# Fitting a minibinder to nucleoside 2-deoxyribosyltransferase

How can a helix grip a surface rich in carboxylates and exposed backbone, groups that water already satisfies? This site on nucleoside 2-deoxyribosyltransferase from Pseudomonadota poses that problem, with a few nonpolar side chains scattered among the polar ones.

Target sequence: MTRIYVACGLTHVPTQDFDEYVKTIHEIAASASNSIPGADVKYALVNSDPQLAERAAEEKARLCYIWDRRMVEEADVVIAEASFPSTGLGIELQIAETSGTPVVLLYRDFGHNWAPRKSYVNPNDEGHHELQVGDGFITLMALGLPNVFKAAQYDSIEGAVSIVRENLSLLANRQAFDD

Starting 72-residue minibinder: SIYEKEKKKIVKKGNRALNRLDSHLGAGLMSPEEAKEFIEEALKEFEEIRSQMENEKAKKVADKVIEEFKSL

The predicted pose of the binder on its target:
Amino acid sequence: MTRIYVACGLTHVPTQDFDEYVKTIHEIAASASNSIPGADVKYALVNSDPQLAERAAEEKARLCYIWDRRMVEEADVVIAEASFPSTGLGIELQIAETSGTPVVLLYRDFGHNWAPRKSYVNPNDEGHHELQVGDGFITLMALGLPNVFKAAQYDSIEGAVSIVRENLSLLANRQAFDD
Amino acid sequence: SIYEKEKKKIVKKGNRALNRLDSHLGAGLMSPEEAKEFIEEALKEFEEIRSQMENEKAKKVADKVIEEFKSL
């Protein structure tokens, strides 16, 4: 196991949570780096396209996609922090699925990222339907991905660090082919 | 080294293919017939990678990956 990608959802992190979230992502990446000798850990906060700001505006989206897709495709494991909604994270999770790359999915209750139950009616239906959102934190579309090796809630940075260490060890021990 | 580069490539491809096969079978997303087709396509890719290898030790690693998939 030589490459670990740490995926996260930055777009909709509330301002009040941003510093703690960034710290959490850095600590998850550090845990991954410390857990596997010689591991190469990549994540967007540190490893985004260094020249994106210099690109023409009409090319930025395509180049961002290509760069981030490559990081996911090169990964042997994806660790995804999924506490906050992100379409980009959703795309990365599906790229990992298509690549056959296992995902460790992490989430935390930040106090206002819980999705309340909602009901709705349809024009030709007798009853109320309930919007389905996992345990309230993560969409069923992510939880249902076949390549999710582990989905785990954590309550602290220390808890996230421990979950990362434990699951990277389990994944390393399960590889069928080794160098 | 050429050995390490070639070995890493086939090992990564082998582990990814096996993980996808196992996870899709476990999730009920793949029939036995679809699994057979997936294995055959994976074997074609492994043979192509092997055919392009220069290092003899890396070829032996590729042979082990191919043999494992043929046994599935």

All structures and binding outcomes here are computational predictions, and none comes from an assay. Each mutant is built on and compared with the template, the best design so far. Residues belong to the binder unless identified as the target's.

## Mutant 1

Problem: In helix 1, Asn15 hydrogen-bonds to the backbone of target Ala176 and Phe177. Both it and Phe69, in helix 3, rest against that phenylalanine. Is binding preserved with Asn15 to Ile and Phe69 to Leu?

Solution: No, predicted binding is reduced, and the template stays. No reliable binding arrangement emerges. Lost hydrogen bonds or lost aromatic packing could be responsible.

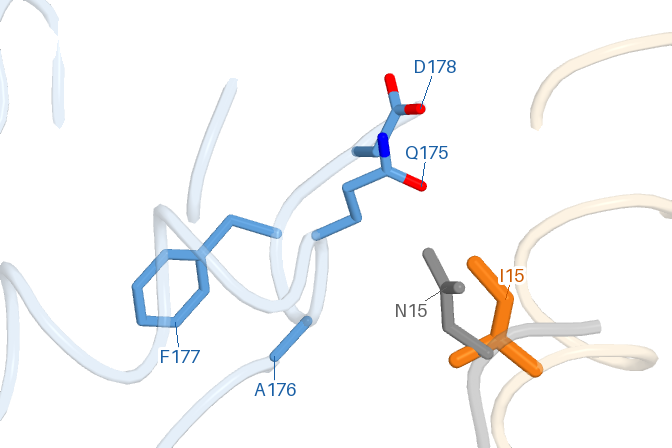
Asn15 to Ile near target Ala176 and Phe177, with the old side chain gray, the new one orange and target residues blue. Only one of the repeated predictions is pictured each time, with dashes for its possible hydrogen bonds; the description keeps to bonds found in a majority of the models.

## Mutant 2

Problem: His24, in helix 1, hydrogen-bonds to target Glu97 and lies against target Pro146. Glu68, in helix 3, contacts target Phe177. Would His24 to Lys with Glu68 to Lys make a stronger or weaker binder?

Solution: Neither; predicted binding is comparable, and the template stays. Lys24 only grazes the old partners, while Lys68 keeps its contact, which suggests that packing there tolerates either charge.

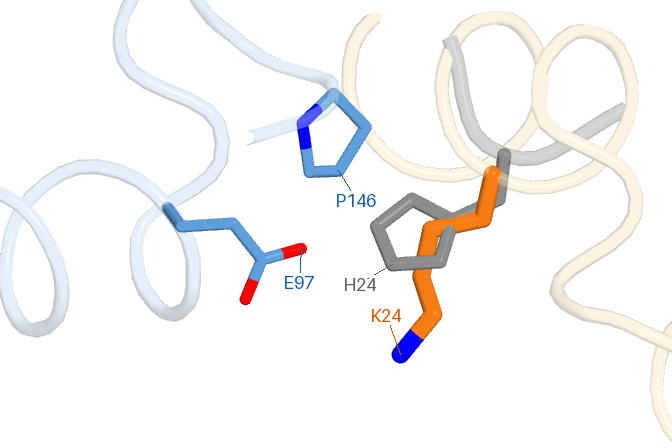
His24 to Lys beside target Glu97 and Pro146.

## Mutant 3

Problem: Asn19, in helix 1, hydrogen-bonds to the backbone of target Gly100. In which direction does Asn19 to Tyr push binding?

Solution: Upward, in the prediction, and this mutant becomes the template. Tyr19 lies against target Gly100, Pro146 and Asn147, and its broad ring probably helps by spanning both loops. The binder also shifts. Lys8 takes over from Lys12 in a salt bridge to target Asp76, and Lys7 pairs with target Asp178.

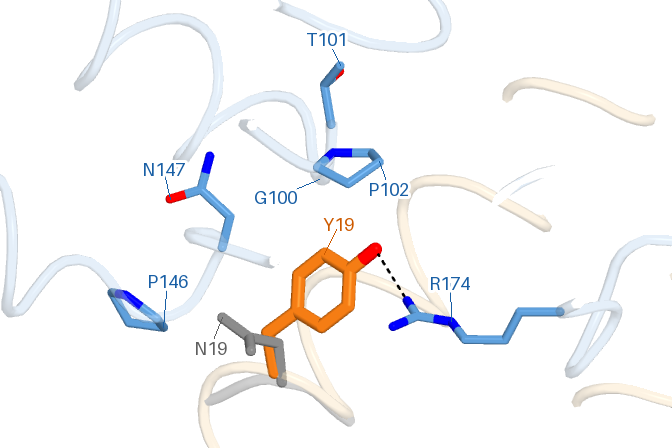
Asn19 to Tyr near target Gly100, Pro146 and Asn147, with the designs superimposed.

## Mutant 4

Problem: In helix 1, Lys8 pairs with target Asp76 but sits near the positive target Arg3, and Val11 contacts target Phe177. Is Lys8 to Arg with Val11 to Arg harmful or helpful?

Solution: Helpful, according to the prediction, and both mutations enter the template. Arg8 keeps the salt bridge, hydrogen-bonds to the backbone of target Met1 and packs against target Arg3 despite their like charges. Arg11 only brushes target Gln175, while Val65 and Phe69 lose contact with target Phe177. The flat, multiply bonding guanidinium of Arg8 is a plausible explanation, but neither mutation is tested alone.

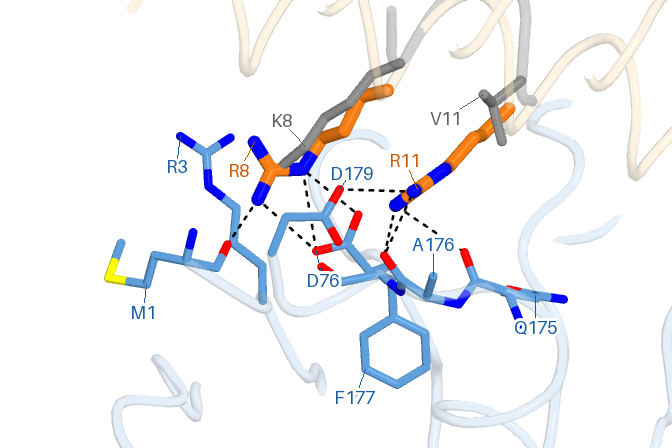
Lys8 to Arg and Val11 to Arg near target Met1, Arg3, Asp76 and Gln175.

## Mutant 5

Problem: Along helix 1, Tyr19 contacts target Pro102, Pro146 and Asn147, and Ser23 also meets target Pro146. Asn15 grazes target Gly100, and Arg20 grazes target Glu97 and Pro146. How would binding shift with Asn15 to Leu, Tyr19 to Gln, Arg20 to Lys and Ser23 to Leu?

Solution: It is predicted to weaken greatly, so the template stays. The mutant finds no convincing placement. Losing the tyrosine ring may contribute, although the other mutations could too.

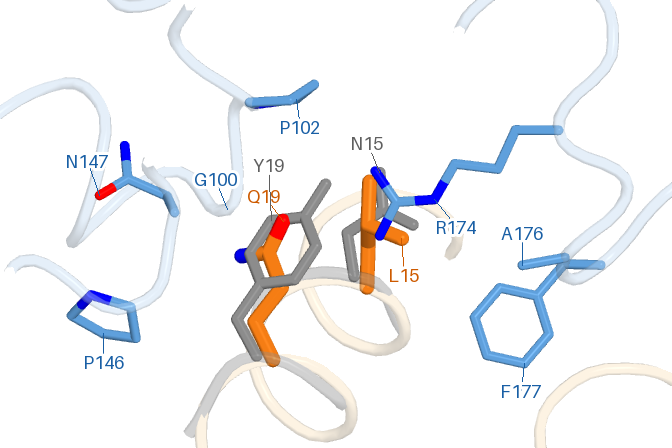
Tyr19 to Gln and Asn15 to Leu near target Gly100, Pro102, Pro146 and Asn147.

## Mutant 6

Problem: Neither Lys5 in helix 1 nor Glu37 in helix 2 steadily touches the target. Does Lys5 to Glu with Glu37 to Lys hurt binding?

Solution: Yes, it hurts predicted binding, and the template stays. Neither new side chain makes a lasting contact, so the contacts do not explain the loss.

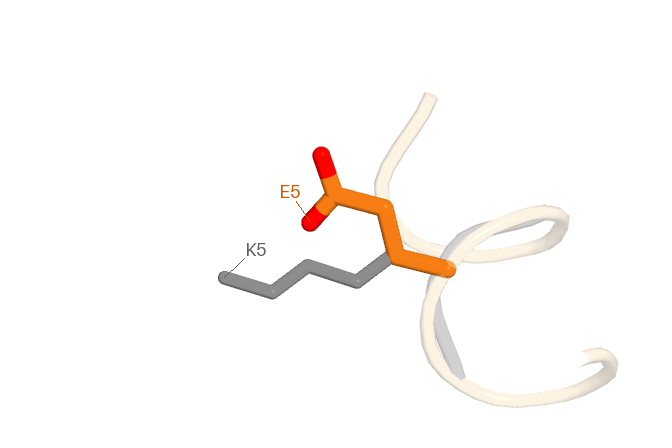
Lys5 to Glu in superimposed designs, with no target residue close enough to draw.

## Mutant 7

Problem: Ala27, late in helix 1, has no consistent target partner. Is binding preserved with Ala27 to Leu?

Solution: Yes, it is essentially preserved in the prediction, and the template stays. Minor contacts appear elsewhere, but Leu27 finds no partner, so its extra nonpolar surface probably goes unused.

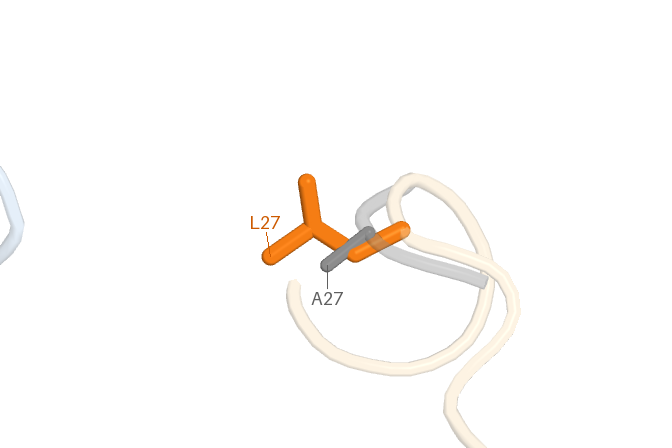
Ala27 to Leu, with no target residue close enough to draw.

## Mutant 8

Problem: Gly14, midway along helix 1, makes no lasting target contact. Would Gly14 to Ala give a stronger or weaker binder?

Solution: Neither; computed binding is comparable, and the template stays. Ala14 also lacks a steady partner. Alanine generally suits helices better than glycine, but no benefit shows here.

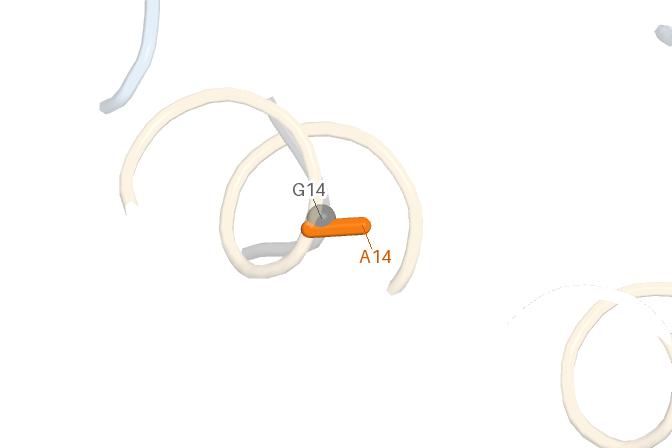
Gly14 to Ala, with no target residue within drawing range.

## Mutant 9

Problem: Arg8 engages target Met1, Arg3 and Asp76, while Ser23 rests on target Pro146. In which direction do Arg8 to Pro and Ser23 to Phe push binding?

Solution: Sharply downward, as modelled, and the template stays. Phe23 contacts target Gly144 and Pro146, but Pro8 keeps none of arginine's contacts. That loss, perhaps with proline distorting the helix, is a likely cause, although Phe23 may share the blame.

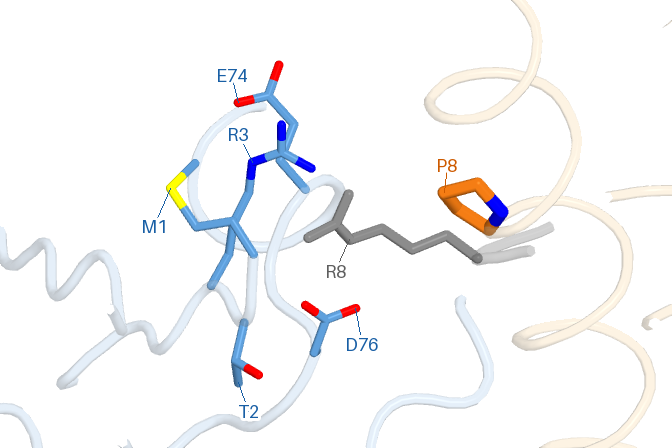
Arg8 to Pro near target Met1, Arg3 and Asp76.

## Mutant 10

Problem: Early in helix 1, Tyr3 brushes target Asp179 and Glu4 brushes target Met1. Lys7 and Arg8 form salt bridges with target Asp179 and Asp76, respectively. Are Tyr3 to Leu, Glu4 to Lys, Lys7 to Asp and Arg8 to Asn together harmful or helpful?

Solution: Very harmful, the prediction says, so the template stays. No dependable complex emerges. Removing two positive partners of target aspartates, and making one acidic, plausibly replaces attraction with repulsion.

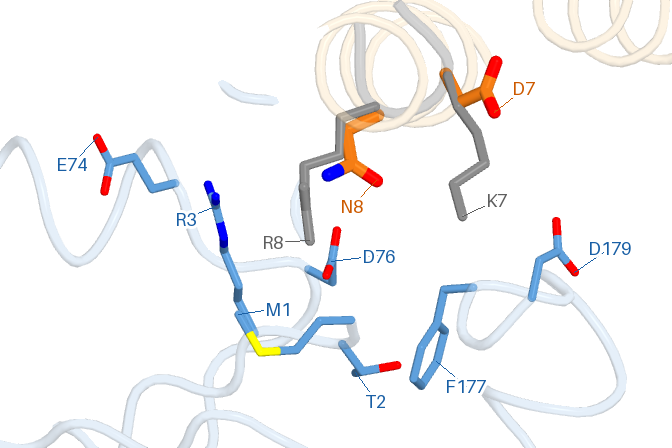
Arg8 to Asn and Lys7 to Asp near target Arg3, Asp76 and Asp179, with the designs superimposed.

## Mutant 11

Problem: Lys12, in helix 1, hydrogen-bonds to target Thr101 and the backbone of target Glu73 and Ala75. Tyr3, Asn15 and Arg20 touch the target only lightly. How would binding shift with Tyr3 to Asn, Lys12 to His, Asn15 to Tyr and Arg20 to Asn?

Solution: It is expected to weaken greatly, and the template stays. The binder's placement becomes uncertain. Histidine may be too short to replace lysine's bonds, but its effect is not isolated.

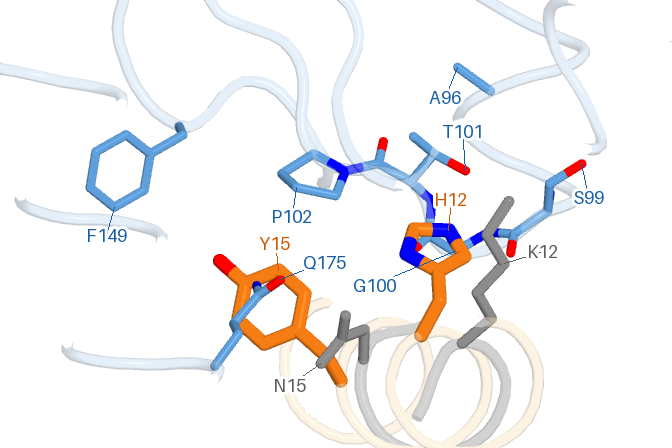
Lys12 to His and Asn15 to Tyr near target Ser99, Gly100 and Thr101, with the designs superimposed.

## Mutant 12

Problem: Arg16, in helix 1, forms a salt bridge and a backbone hydrogen bond with target Glu97 and lies along target Thr98 and Gly100. Ser23 contacts target Pro146. Does Arg16 to Ala with Ser23 to Tyr hurt binding?

Solution: Yes, predicted binding suffers badly, and the template stays. No trustworthy arrangement is found. Alanine's lack of reach and charge may explain this, as may crowding by Tyr23.

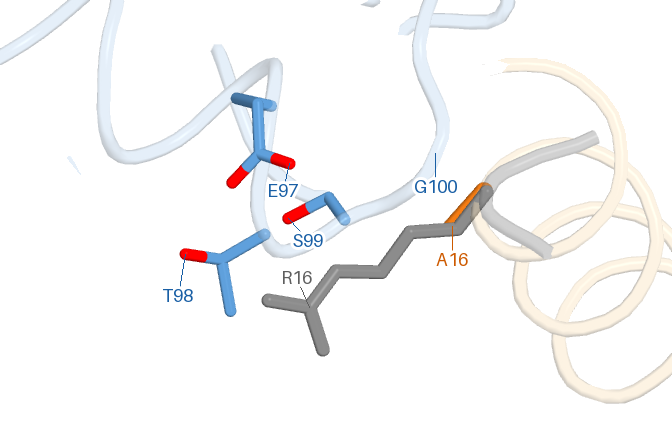
Arg16 to Ala beside target Glu97, Thr98 and Gly100.

## Mutant 13

Problem: In the current template, Glu68 has no steady hold on the target. Is binding preserved with Glu68 to Tyr?

Solution: Yes, computed binding is essentially preserved, and the template stays. Tyr68, Leu18 and Val65 all gain contact with target Phe177, so extra packing there seems insufficient on its own to help.

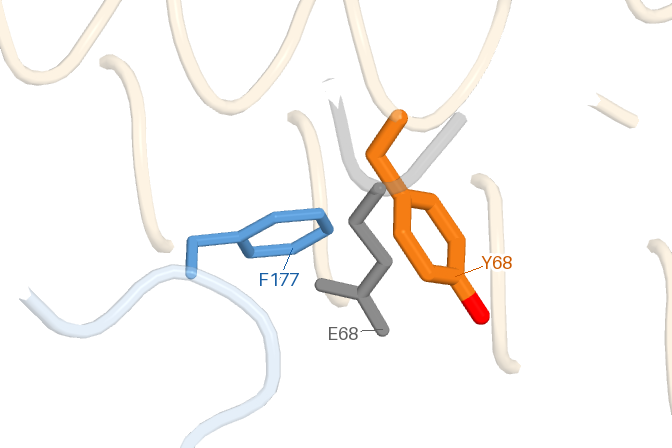
Glu68 to Tyr beside target Phe177.

## Mutant 14

Problem: Tyr19 sits against target Pro102, Pro146 and Asn147. Would Tyr19 to Phe, which removes the hydroxyl, make a stronger or weaker binder?

Solution: Much weaker, by prediction, so the template stays. The binder shifts, and Phe19 trades target Pro146 for target Thr101. Lys12 loses its hydrogen bonds to target Ala75 and Thr101, gaining one to the backbone of target Glu74. The hydroxyl may help seat the ring, although no hydrogen bond from Tyr19 is identified to explain this.

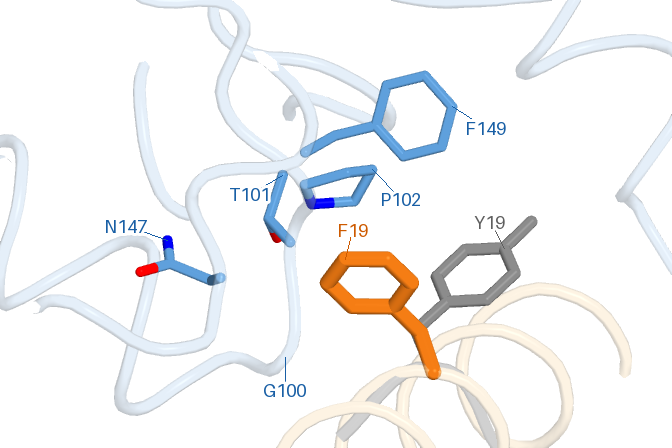
Tyr19 to Phe near target Thr101, Pro102 and Asn147, with the designs superimposed.

## Mutant 15

Problem: Arg16 pairs with target Glu97 and rests along target Thr98 and Gly100. In which direction does Arg16 to Glu push binding?

Solution: Steeply downward, as computed, and the template stays. Glu16 loses the bonds to target Glu97 and only skims the other two residues. A shorter, negative side chain probably suits neither the nearby carboxylate nor the backbone carbonyls.

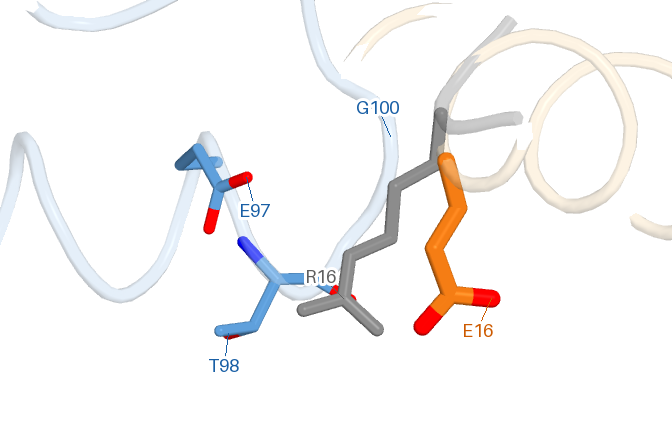
Arg16 to Glu beside target Glu97, Thr98 and Gly100.

## Mutant 16

Problem: Tyr19 contacts target Pro102, Pro146 and Asn147. Leu25, Ile49 and Ser71, in helices 1, 2 and 3, lack steady target partners. Are Tyr19 to Phe, Leu25 to Lys, Ile49 to Leu and Ser71 to Lys together harmful or helpful?

Solution: Very harmful in the prediction, and the template stays. Phe19 makes the same contacts as in mutant 14, the binder again shifts, and the other new residues find no lasting partners. The missing hydroxyl is probably enough to explain the loss.

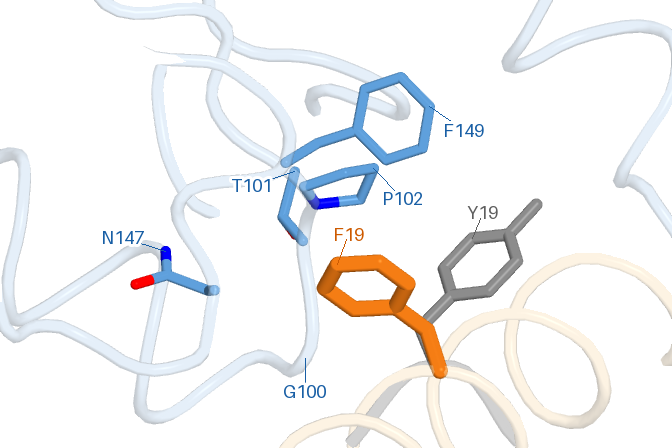
Tyr19 to Phe in superimposed designs, near target Thr101, Pro102 and Asn147.

## Mutant 17

Problem: Lys12 hydrogen-bonds to target Glu73, Ala75 and Thr101, while Arg20 skims target Glu97 and Pro146. How would binding shift with Lys12 to Glu and Arg20 to Met?

Solution: It is predicted to weaken severely, and the template stays. No credible placement remains. Glutamate cannot donate lysine's hydrogen bonds and may be repelled by this acidic stretch, though losing Arg20 could also matter.

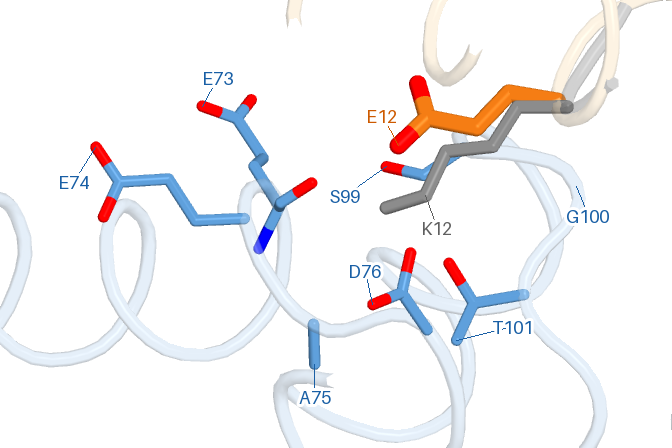
Lys12 to Glu near target Glu73, Ala75 and Thr101, with the designs superimposed.

## Mutant 18

Problem: In the template, Lys5, Lys13, Gly14 and His24 of helix 1 all lack lasting target contacts. Do Lys5 to Glu, Lys13 to Leu, Gly14 to Ala and His24 to Leu hurt binding?

Solution: No, they help predicted binding, and all four enter the template. Glu5 forms a salt bridge with target Arg3, and Ala14 meets target Phe177. Neither leucine steadily touches the target. Arg16 exchanges its bonds to target Glu97 for one to the backbone of target Thr98.

Charge pairing and a steadier helix may both contribute, but no single mutation earns the credit. Ala14 alone makes little difference in mutant 8, and Glu5 accompanies a predicted loss in mutant 6.

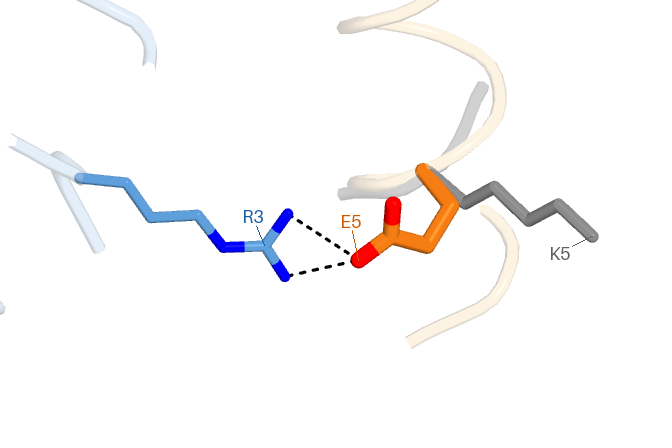
Lys5 to Glu beside target Arg3.

## The resulting design

Mutant 18 is the best design overall, with a confidently modelled interface and far better predicted binding than the start. It carries Lys5 to Glu, Lys8 to Arg, Val11 to Arg, Lys13 to Leu, Gly14 to Ala, Asn19 to Tyr and His24 to Leu.

Final sequence: SIYEEEKRKIRKLANRALYRLDSLLGAGLMSPEEAKEFIEEALKEFEEIRSQMENEKAKKVADKVIEEFKSL

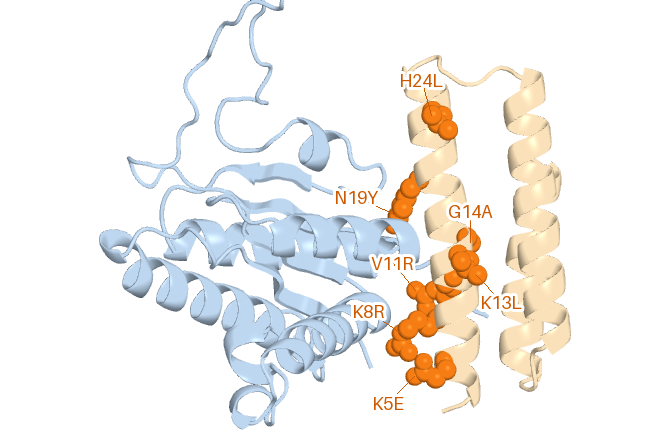
The whole final complex, with the target pale blue, the binder pale orange and side chains that differ from the start as orange spheres.

## What this target wants

The predictions favor long, positive hydrogen-bond donors along helix 1. Arg8 reaches target Asp76 and the backbone of target Met1, Lys12 bonds to target Glu73, Ala75 and Thr101, and Arg16 lies along target Thr98 and Gly100. Around them, Lys7 and Arg11 pair with target Asp178, Arg20 with target Glu97, and the acidic Glu5 with target Arg3.

They also favor tyrosine at position 19, against target Pro146 and Asn147. Ala14 and helix 3 cover target Phe177, although adding an aromatic ring at position 68 brings no clear gain.

The clearest things to avoid are phenylalanine at 19 and glutamate at 16, each of which alone causes a large predicted loss. Combined mutations also argue, less directly, against proline at 8 and against removing the positive charges at 7, 8 and 12.